Biochemist: The target is mitochondrial thioredoxin-dependent peroxide reductase, and the design is a 76-residue minibinder.

Target sequence: MAVLVGKQAPFFAGEKTFSAVLGDGQIVDNYSFQQATAGKYAVVFFYPLDFTFVCPSELIAFDHRLAEFKARNVEVIGVSIDSQFSHAAWRNTPVEKGGIGQVGYTLVADIQHELCKAFDVEADGGVAFRGSFLID

Starting design: RPDGRVQIRFLELPPQPDDDPDYDVLQIDHLPEDRDLIQNFFRDNVSFDGNVAYARIPKGDYERIVEFVARAVDRR

Backbone model:
């Protein structure tokens, strides 16, 4: 059973990498949680899928408060099972058209479902529940 | 120094048919020392079962969720 509070966050130690879109829009194939969060707190939040007709308001809310998180030495990271290319396209879609706009934090591509399984947020359909983790 | 340990796990639970349609239900797994933070933030809209809190918020109030996360960061 995945009672994670008080335990080492999955993939935060070690050299496992993922594809991602960074806050500046750059697509990378070698995103490391260990490197990105070294010396920082992290907020990792999961959501089901890009481009759903479900309101993207949570992703926008994290972006609206991003300066607060950065001032407190917190790395904000969003995760879904979509590819980095879907993430990039979603960032290039205006909010009024169902996109999220140019959010300033990283979106990680969990294509192999490794993160959602390890963080125990995978729902019966293979997508992640909406959930957030505060990590020291 | 940060040590990579999970401090809070916050889940937005799927709606159930008999839930109040005006509210979303949140499950918050927490350390014992965060109980007062959670109680003070959610007030009458939270109950505890050990180190798990169940909170309700107005449906779709994602700003409230992110506000709580920010307050949890401030506590650190």
């Amino acid at each position: 059973m995945a009672v994670l509070v008080g335990k080492q966050a999955p993939f935060f130690a070690g050299e496992k990498t993922f594809s991602a879109v960074l806050g500046d829009g750059q697509i990378v194939d070698n995103y490391s949680f260990q490197q990105a969060t070294a010396g920082k707190y992290a907020v990792v939040f999961f959501y089901p899928l890009d481009f759903t007709f479900v309101c993207p308001s949570e992703l926008i809310a994290f972006d609206h408060r991003l300066a607060e998180f950065k001032a407190r030495n917190v790395e904000v990271i969003g995760v879904s099972i979509d590819s980095q290319f879907s993430h990039a396209a979603w960032r290039n879609t205006p909010v009024e058209k169902g996109g999220i706009g140019q959010v300033g934090y990283t979106l990680v591509a969990d294509i192999q479902h490794e993160l959602c399984k390890a963080f125990d947020v995978e729902a019966d359909g293979g997508v992640a529940f909406r959930g957030s983790f505060l990590i020291d | 120094r940060p040590d990579g340990r999970v401090q809070i796990r916050f889940l937005e639970l799927p709606p159930q048919p008999d839930d109040d349609p005006d509210y979303d239900v949140l499950q918050i797994d927490h350390l014992p020392e965060d109980r007062d933070l959670i109680q003070n933030f959610f007030r009458d809209n939270v109950s505890f079962d050990g180190n798990v809190a169940y909170a309700r918020i107005p449906k779709g109030d994602y700003e409230r969720i992110v506000e709580f996360v920010a307050r949890a960061v401030d506590r650190r």

How does the binder sit?

Structural biologist: Its first strand pairs with the target backbone from Arg130 to Asp136 and touches the target's N-terminal loop. Its second helix lies along the target helix spanning Ser57 to Arg72. These structures and the binding effects, however believable, are computed rather than measured. Each round mutates the best design so far, the template.

Biochemist: Binder Val66 touches target Ala61, Phe62, Arg65 and Phe69, while binder Val73 touches target Phe69, Arg72, Val74 and Leu134. Would you expect V66T with V73I to help engagement?

Structural biologist: No, predicted engagement seems unaffected, so the template stays. The threonine hydrogen-bonds to target Arg65 but leaves Phe69, and the isoleucine adds target Tyr41. Gains and losses may cancel.

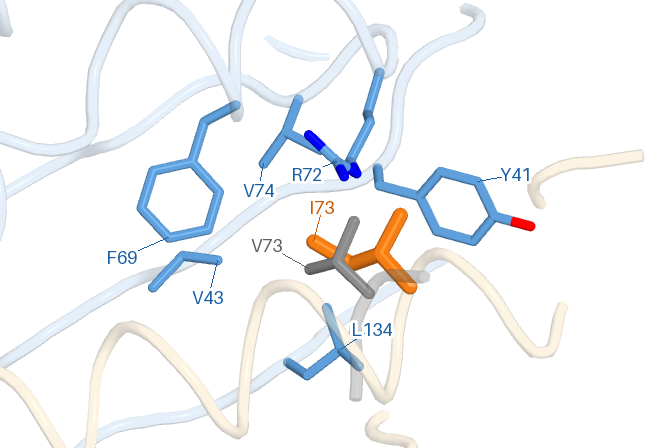
V73I amid target Tyr41, Phe69, Arg72 and Leu134, with the old side chain gray, the new one orange and target residues blue. These views use one predicted model apiece and draw its polar contacts as dashes; the description keeps to bonds found in a majority of the models.

Biochemist: Binder Asp3 hydrogen-bonds to target Asp136 despite their like charges, and binder Ala70 touches target Phe69. Which binds more tightly, the D3S, A70L variant or the template?

Structural biologist: The variant, as modelled, and it becomes the template. Serine keeps a hydrogen bond to target Asp136 without the charge, while leucine spreads across target Arg65, Glu68, Phe69 and Arg72. Less repulsion, fuller packing or both could be responsible.

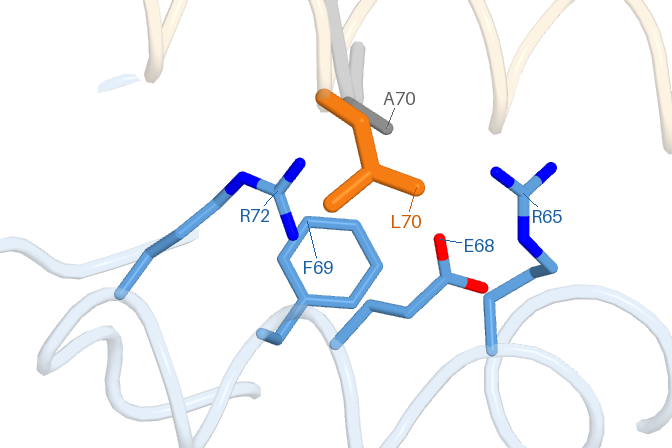
A70L beside target Arg65, Glu68, Phe69 and Arg72.

Biochemist: Binder Arg5 lies against target Gly6 and Lys7, and binder Phe10 against target Ser132. Does R5K with F10Y raise, lower or preserve binding?

Structural biologist: It preserves predicted binding, and neither mutation is kept. Lysine loses a hydrogen bond to the target Gly6 backbone, while tyrosine adds bonds to target Glu58 and Ser132. Those may only repay the cost of displacing water.

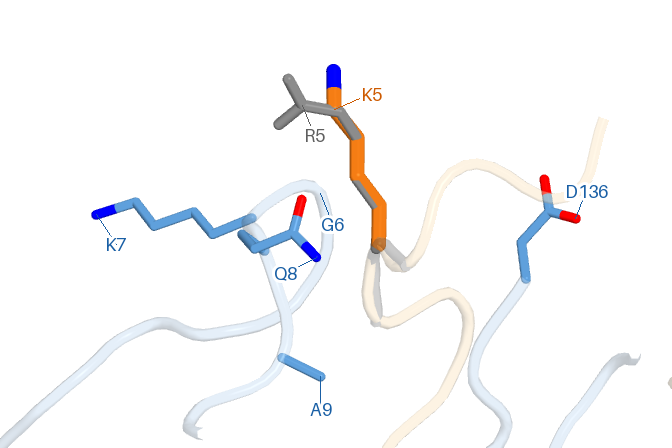
R5K near target Gly6, Lys7 and Asp136.

Biochemist: Binder Val66 and Leu70 both rest on the target helix around Arg65 and Phe69. Is the effect of V66F with L70W on affinity positive, negative or null?

Structural biologist: Null, by prediction, so the template stands. The rings reach the same target residues as before, and binder Glu67 loses its salt bridge to target Arg65. The smaller side chains probably cover this surface adequately.

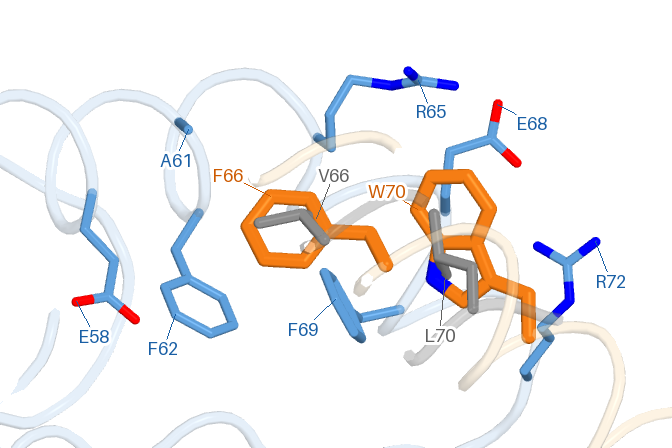
V66F and L70W facing target Ala61, Phe62, Arg65, Glu68, Phe69 and Arg72.

Biochemist: Binder Phe10 meets target Ser132 through both backbone pairing and packing. True or false: F10I would cost some binding.

Structural biologist: False; it is predicted to gain binding, and F10I is carried forward. Isoleucine makes the same contacts, so they don't explain the gain. Perhaps something smaller than a six-membered ring fits more easily.

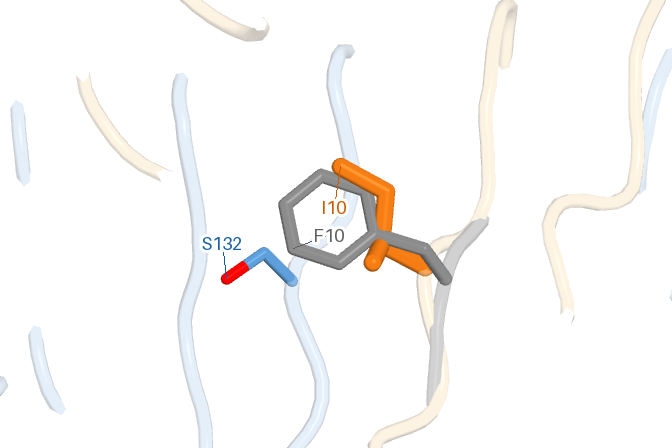
F10I next to target Ser132.

Biochemist: Binder Ile10 now sits on target Ser132, and binder Ala72 just grazes target Leu134. Does I10V with A72G damage binding?

Structural biologist: It doesn't; computed binding is stable, and the template is unchanged. Valine keeps the backbone pairing but loses the packing, while glycine remains at the fringe of the interface. The trimmed carbons seem to contribute little.

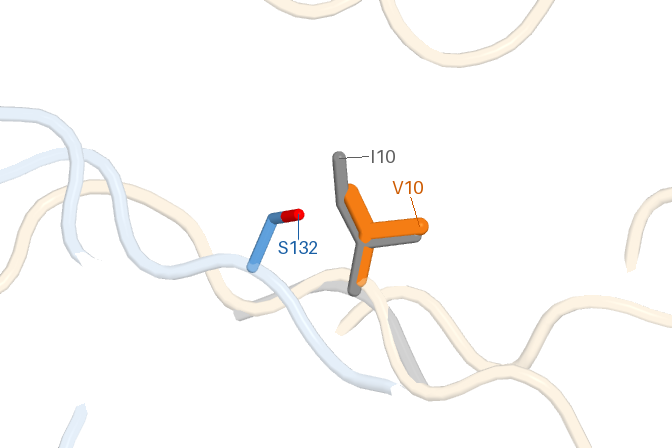
I10V next to target Ser132.

Biochemist: Binder Gly4 bonds through its backbone to target Gln8, Ala9 and Asp136, while binder Val52 has no consistent contact. Would you expect G4K with V52F to help?

Structural biologist: No, modelled engagement is about the same, and both are dropped. Lysine reaches target Phe12, Thr37, Lys40 and Ile135 but loses Gln8, and phenylalanine finds target Met1. Immobilizing a flexible side chain may cost as much as its contacts provide.

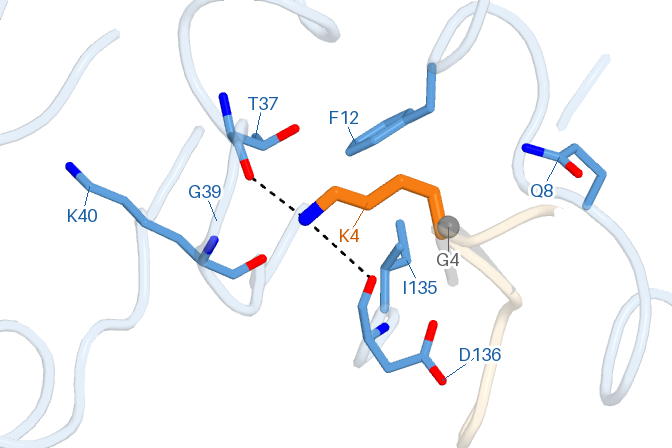
G4K among target Gln8, Phe12, Thr37, Lys40, Ile135 and Asp136.

Biochemist: Binder Pro2 touches target Gly39, and binder Tyr62 touches target Ser57 and Glu58. Compare the P2N, Y62F variant with the template: which binds more tightly?

Structural biologist: Neither; the predictions look equivalent, so the template remains. Both replacements keep the same partners, suggesting that the proline ring and tyrosine hydroxyl are dispensable.

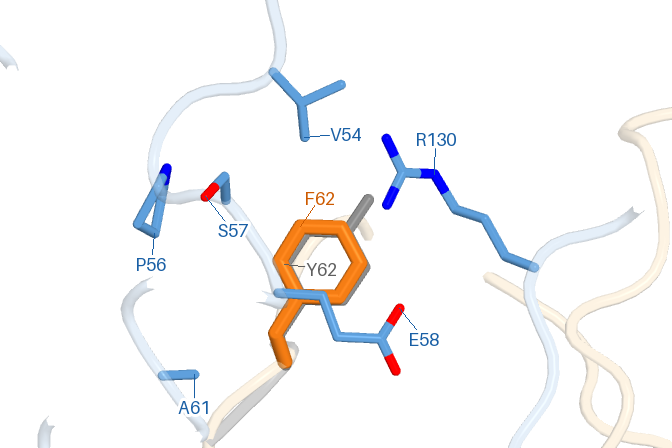
Y62F near target Ser57, Glu58, Ala61 and Arg130.

Biochemist: Binder Arg1 only brushes target Asp136. Binder Arg9 forms a salt bridge with target Asp120 and leans on Phe133. Does R1G with R9A raise, lower or preserve binding?

Structural biologist: It raises predicted binding, and both enter the template. Glycine makes backbone hydrogen bonds with target Lys40 and Asp136, while alanine keeps target Phe133 and gives up the salt bridge. The chain's tip may settle more closely, or the strand may benefit from shedding a long side chain; neither mutation can be credited separately.

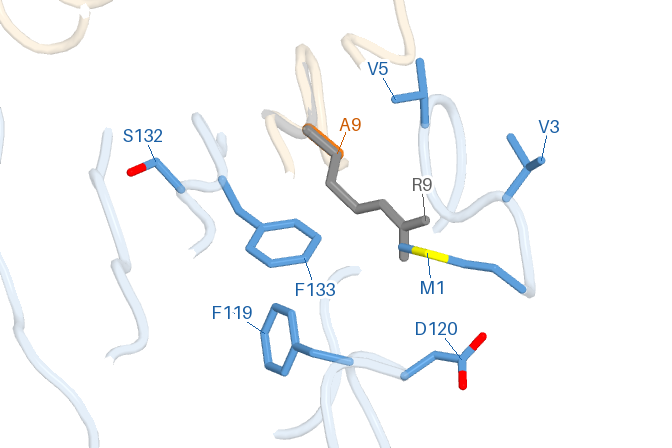
R9A near target Met1, Val5, Asp120 and Phe133.

Biochemist: Binder Ser3 hydrogen-bonds to target Asp136, and binder Glu67 has a salt bridge to target Arg65. Is the effect of S3T with E67R positive, negative or null?

Structural biologist: Null for computed affinity, so neither is adopted. Threonine keeps the bond and adds packing. The new arginine brings like charge near target Arg65, but binder Glu63 takes over the salt bridge, which may compensate.

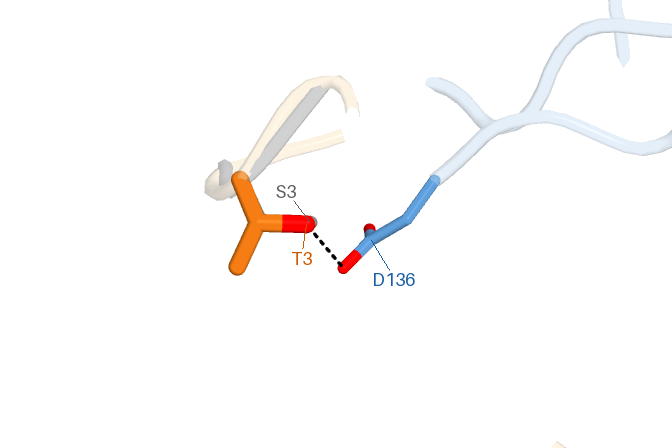
S3T beside target Asp136.

Biochemist: Binder Val6 nestles among target Leu4, Val5 and Ala9, and binder Ile10 rests on target Ser132. True or false: V6A with I10K would cost some binding.

Structural biologist: True, binding is predicted to fall, and the template stays. Alanine packs against target Leu4 alone. Lysine gains a salt bridge to target Glu58 but stops packing against Ser132. Backbone pairing survives at both positions, so lost nonpolar packing or a partly buried charge is a plausible cause, and either mutation could be responsible.

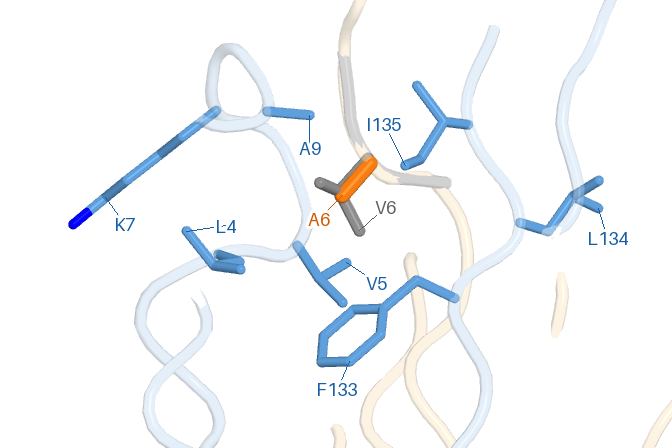
V6A among target Leu4, Val5, Ala9 and Phe133.

Biochemist: Back to binder Ser3 and its hydrogen bond to target Asp136. Does S3T alone damage binding?

Structural biologist: It doesn't; modelled binding holds steady, and serine is retained. Threonine keeps the bond and also presses against that aspartate, but a methyl group probably gains little beside a charged residue.

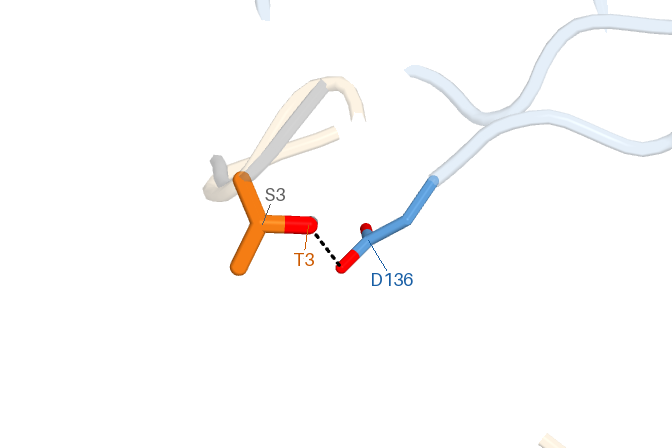
S3T with target Asp136.

Biochemist: Binder Ile10 pairs with and packs against target Ser132. Would you expect I10H to help engagement?

Structural biologist: No, expected engagement is unchanged, and isoleucine stays. Histidine keeps those contacts, adds a hydrogen bond to target Ser132 and touches Gly131. Since it matches isoleucine, branching and hydrophobicity seem not to be strict requirements here.

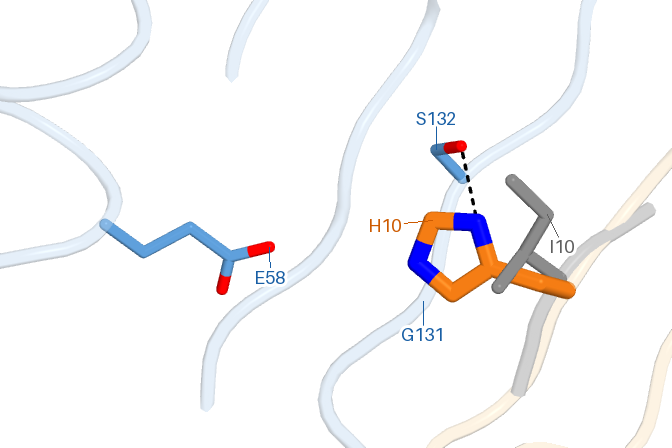
I10H near target Glu58, Gly131 and Ser132.

Biochemist: Binder Gly4 has its backbone bonds to target Gln8, Ala9 and Asp136. Which binds more tightly, G4N or the template?

Structural biologist: Neither, by prediction, so glycine remains. Asparagine touches target Phe12, and the bond to target Gln8 passes to binder Ser3. As with lysine, the pairing with target Ala9 and Asp136 persists, so this position probably works through its backbone.

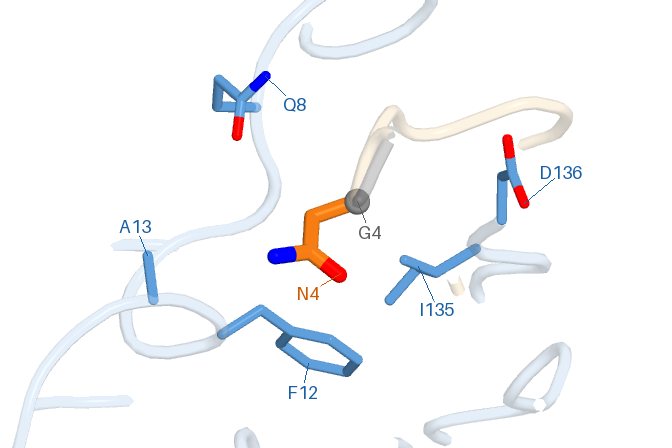
G4N near target Gln8, Phe12 and Asp136.

Biochemist: Binder Tyr62 lies on target Ser57 and Glu58, and binder Val73 on target Arg72, Val74 and Leu134. Does Y62F with V73I raise, lower or preserve binding?

Structural biologist: It preserves computed binding, leaving the template as it is. Phenylalanine keeps the tyrosine's partners, and isoleucine adds target Phe69. Valine apparently fills enough of that hydrophobic patch already.

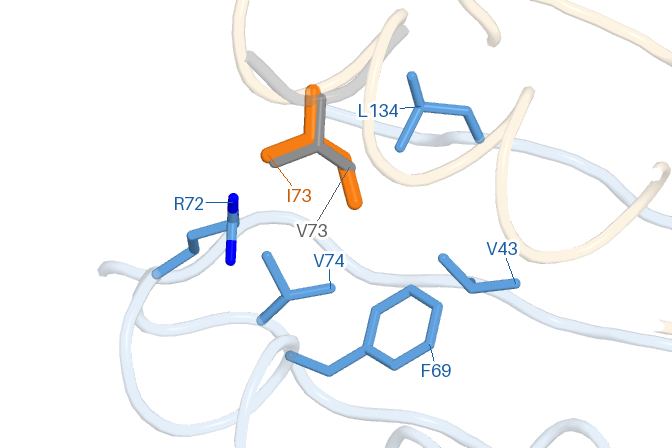
V73I amid target Phe69, Arg72, Val74 and Leu134.

Biochemist: Binder Val69 touches target Val43 and Phe69, a helical turn from binder Val73 on target Arg72, Val74 and Leu134. Is the effect of V69E with V73L positive, negative or null?

Structural biologist: Null, as predicted affinity goes, and neither is kept. Glutamate loses target Val43 but hydrogen-bonds to Ser132, while leucine exchanges target Arg72 for Tyr41 and Phe69. These new contacts may offset placing a charge by a nonpolar surface.

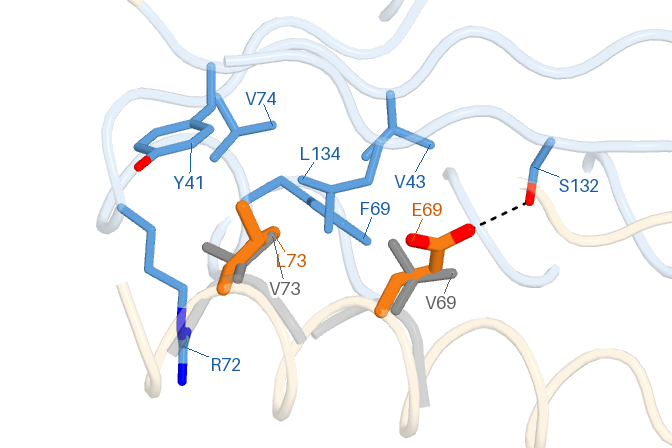
V69E and V73L near target Tyr41, Val43, Phe69, Ser132 and Leu134.

Biochemist: Binder Arg5 runs along target Gly6 and Lys7, hydrogen-bonding to the glycine's backbone. True or false: R5E would cost some binding.

Structural biologist: False; predicted binding is retained, and the template keeps arginine. Glutamate loses that hydrogen bond but preserves the packing and the backbone pairing with target Asp136. Charge seems to matter little here.

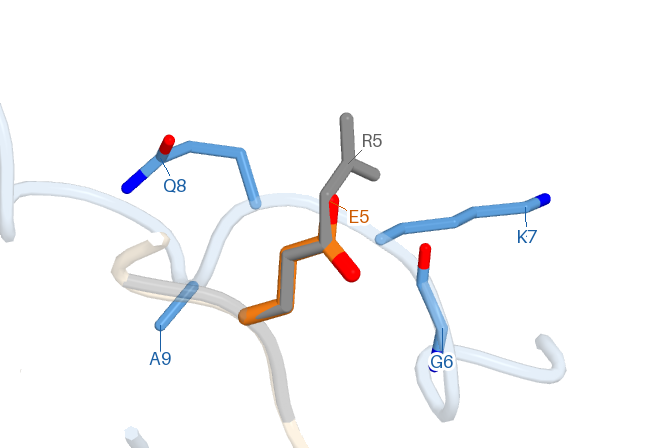
R5E beside target Gly6, Lys7, Gln8 and Ala9.

Biochemist: Which design comes out best overall?

Structural biologist: The one carrying R1G, D3S, R9A, F10I and A70L. It is predicted to bind far better than the start, with a confidently modelled interface.

Final design: GPSGRVQIAILELPPQPDDDPDYDVLQIDHLPEDRDLIQNFFRDNVSFDGNVAYARIPKGDYERIVEFVLRAVDRR

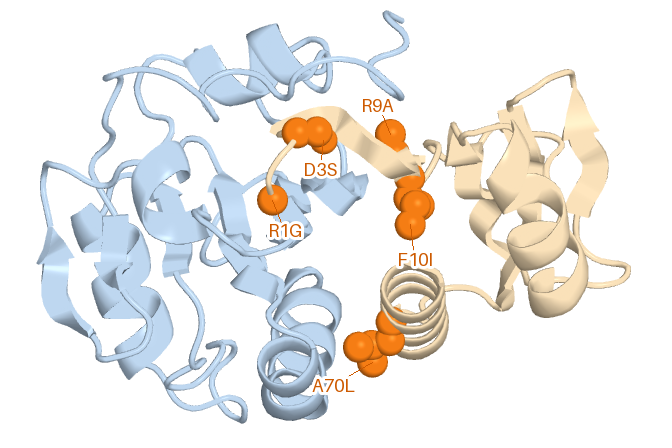
The final complex, with the target pale blue, the binder pale orange and side chains that differ from the start as orange spheres.

Biochemist: So what does this target want from a binder?

Structural biologist: The predictions favor a strand whose backbone pairs with target Arg130 through Asp136, carrying fairly compact side chains. That means binder Val6 against target Leu4, Val5 and Ala9, and isoleucine over phenylalanine at binder position 10, where histidine and valine also appear acceptable. Binder Gly1, Ala9 and an uncharged residue at position 3 are favored too, though each arrives as part of a pair.

On the helix, they favor nonpolar coverage around target Phe69, supplied by binder Val66, Val69, Leu70 and Val73 and flanked by salt bridges from binder Glu67 and Asp74 to target Arg65 and Arg72. Further bulk or extra side-chain hydrogen bonds bring no clear predicted benefit, and some charge changes are tolerated. The combination to avoid is shrinking binder Val6 while putting lysine at position 10.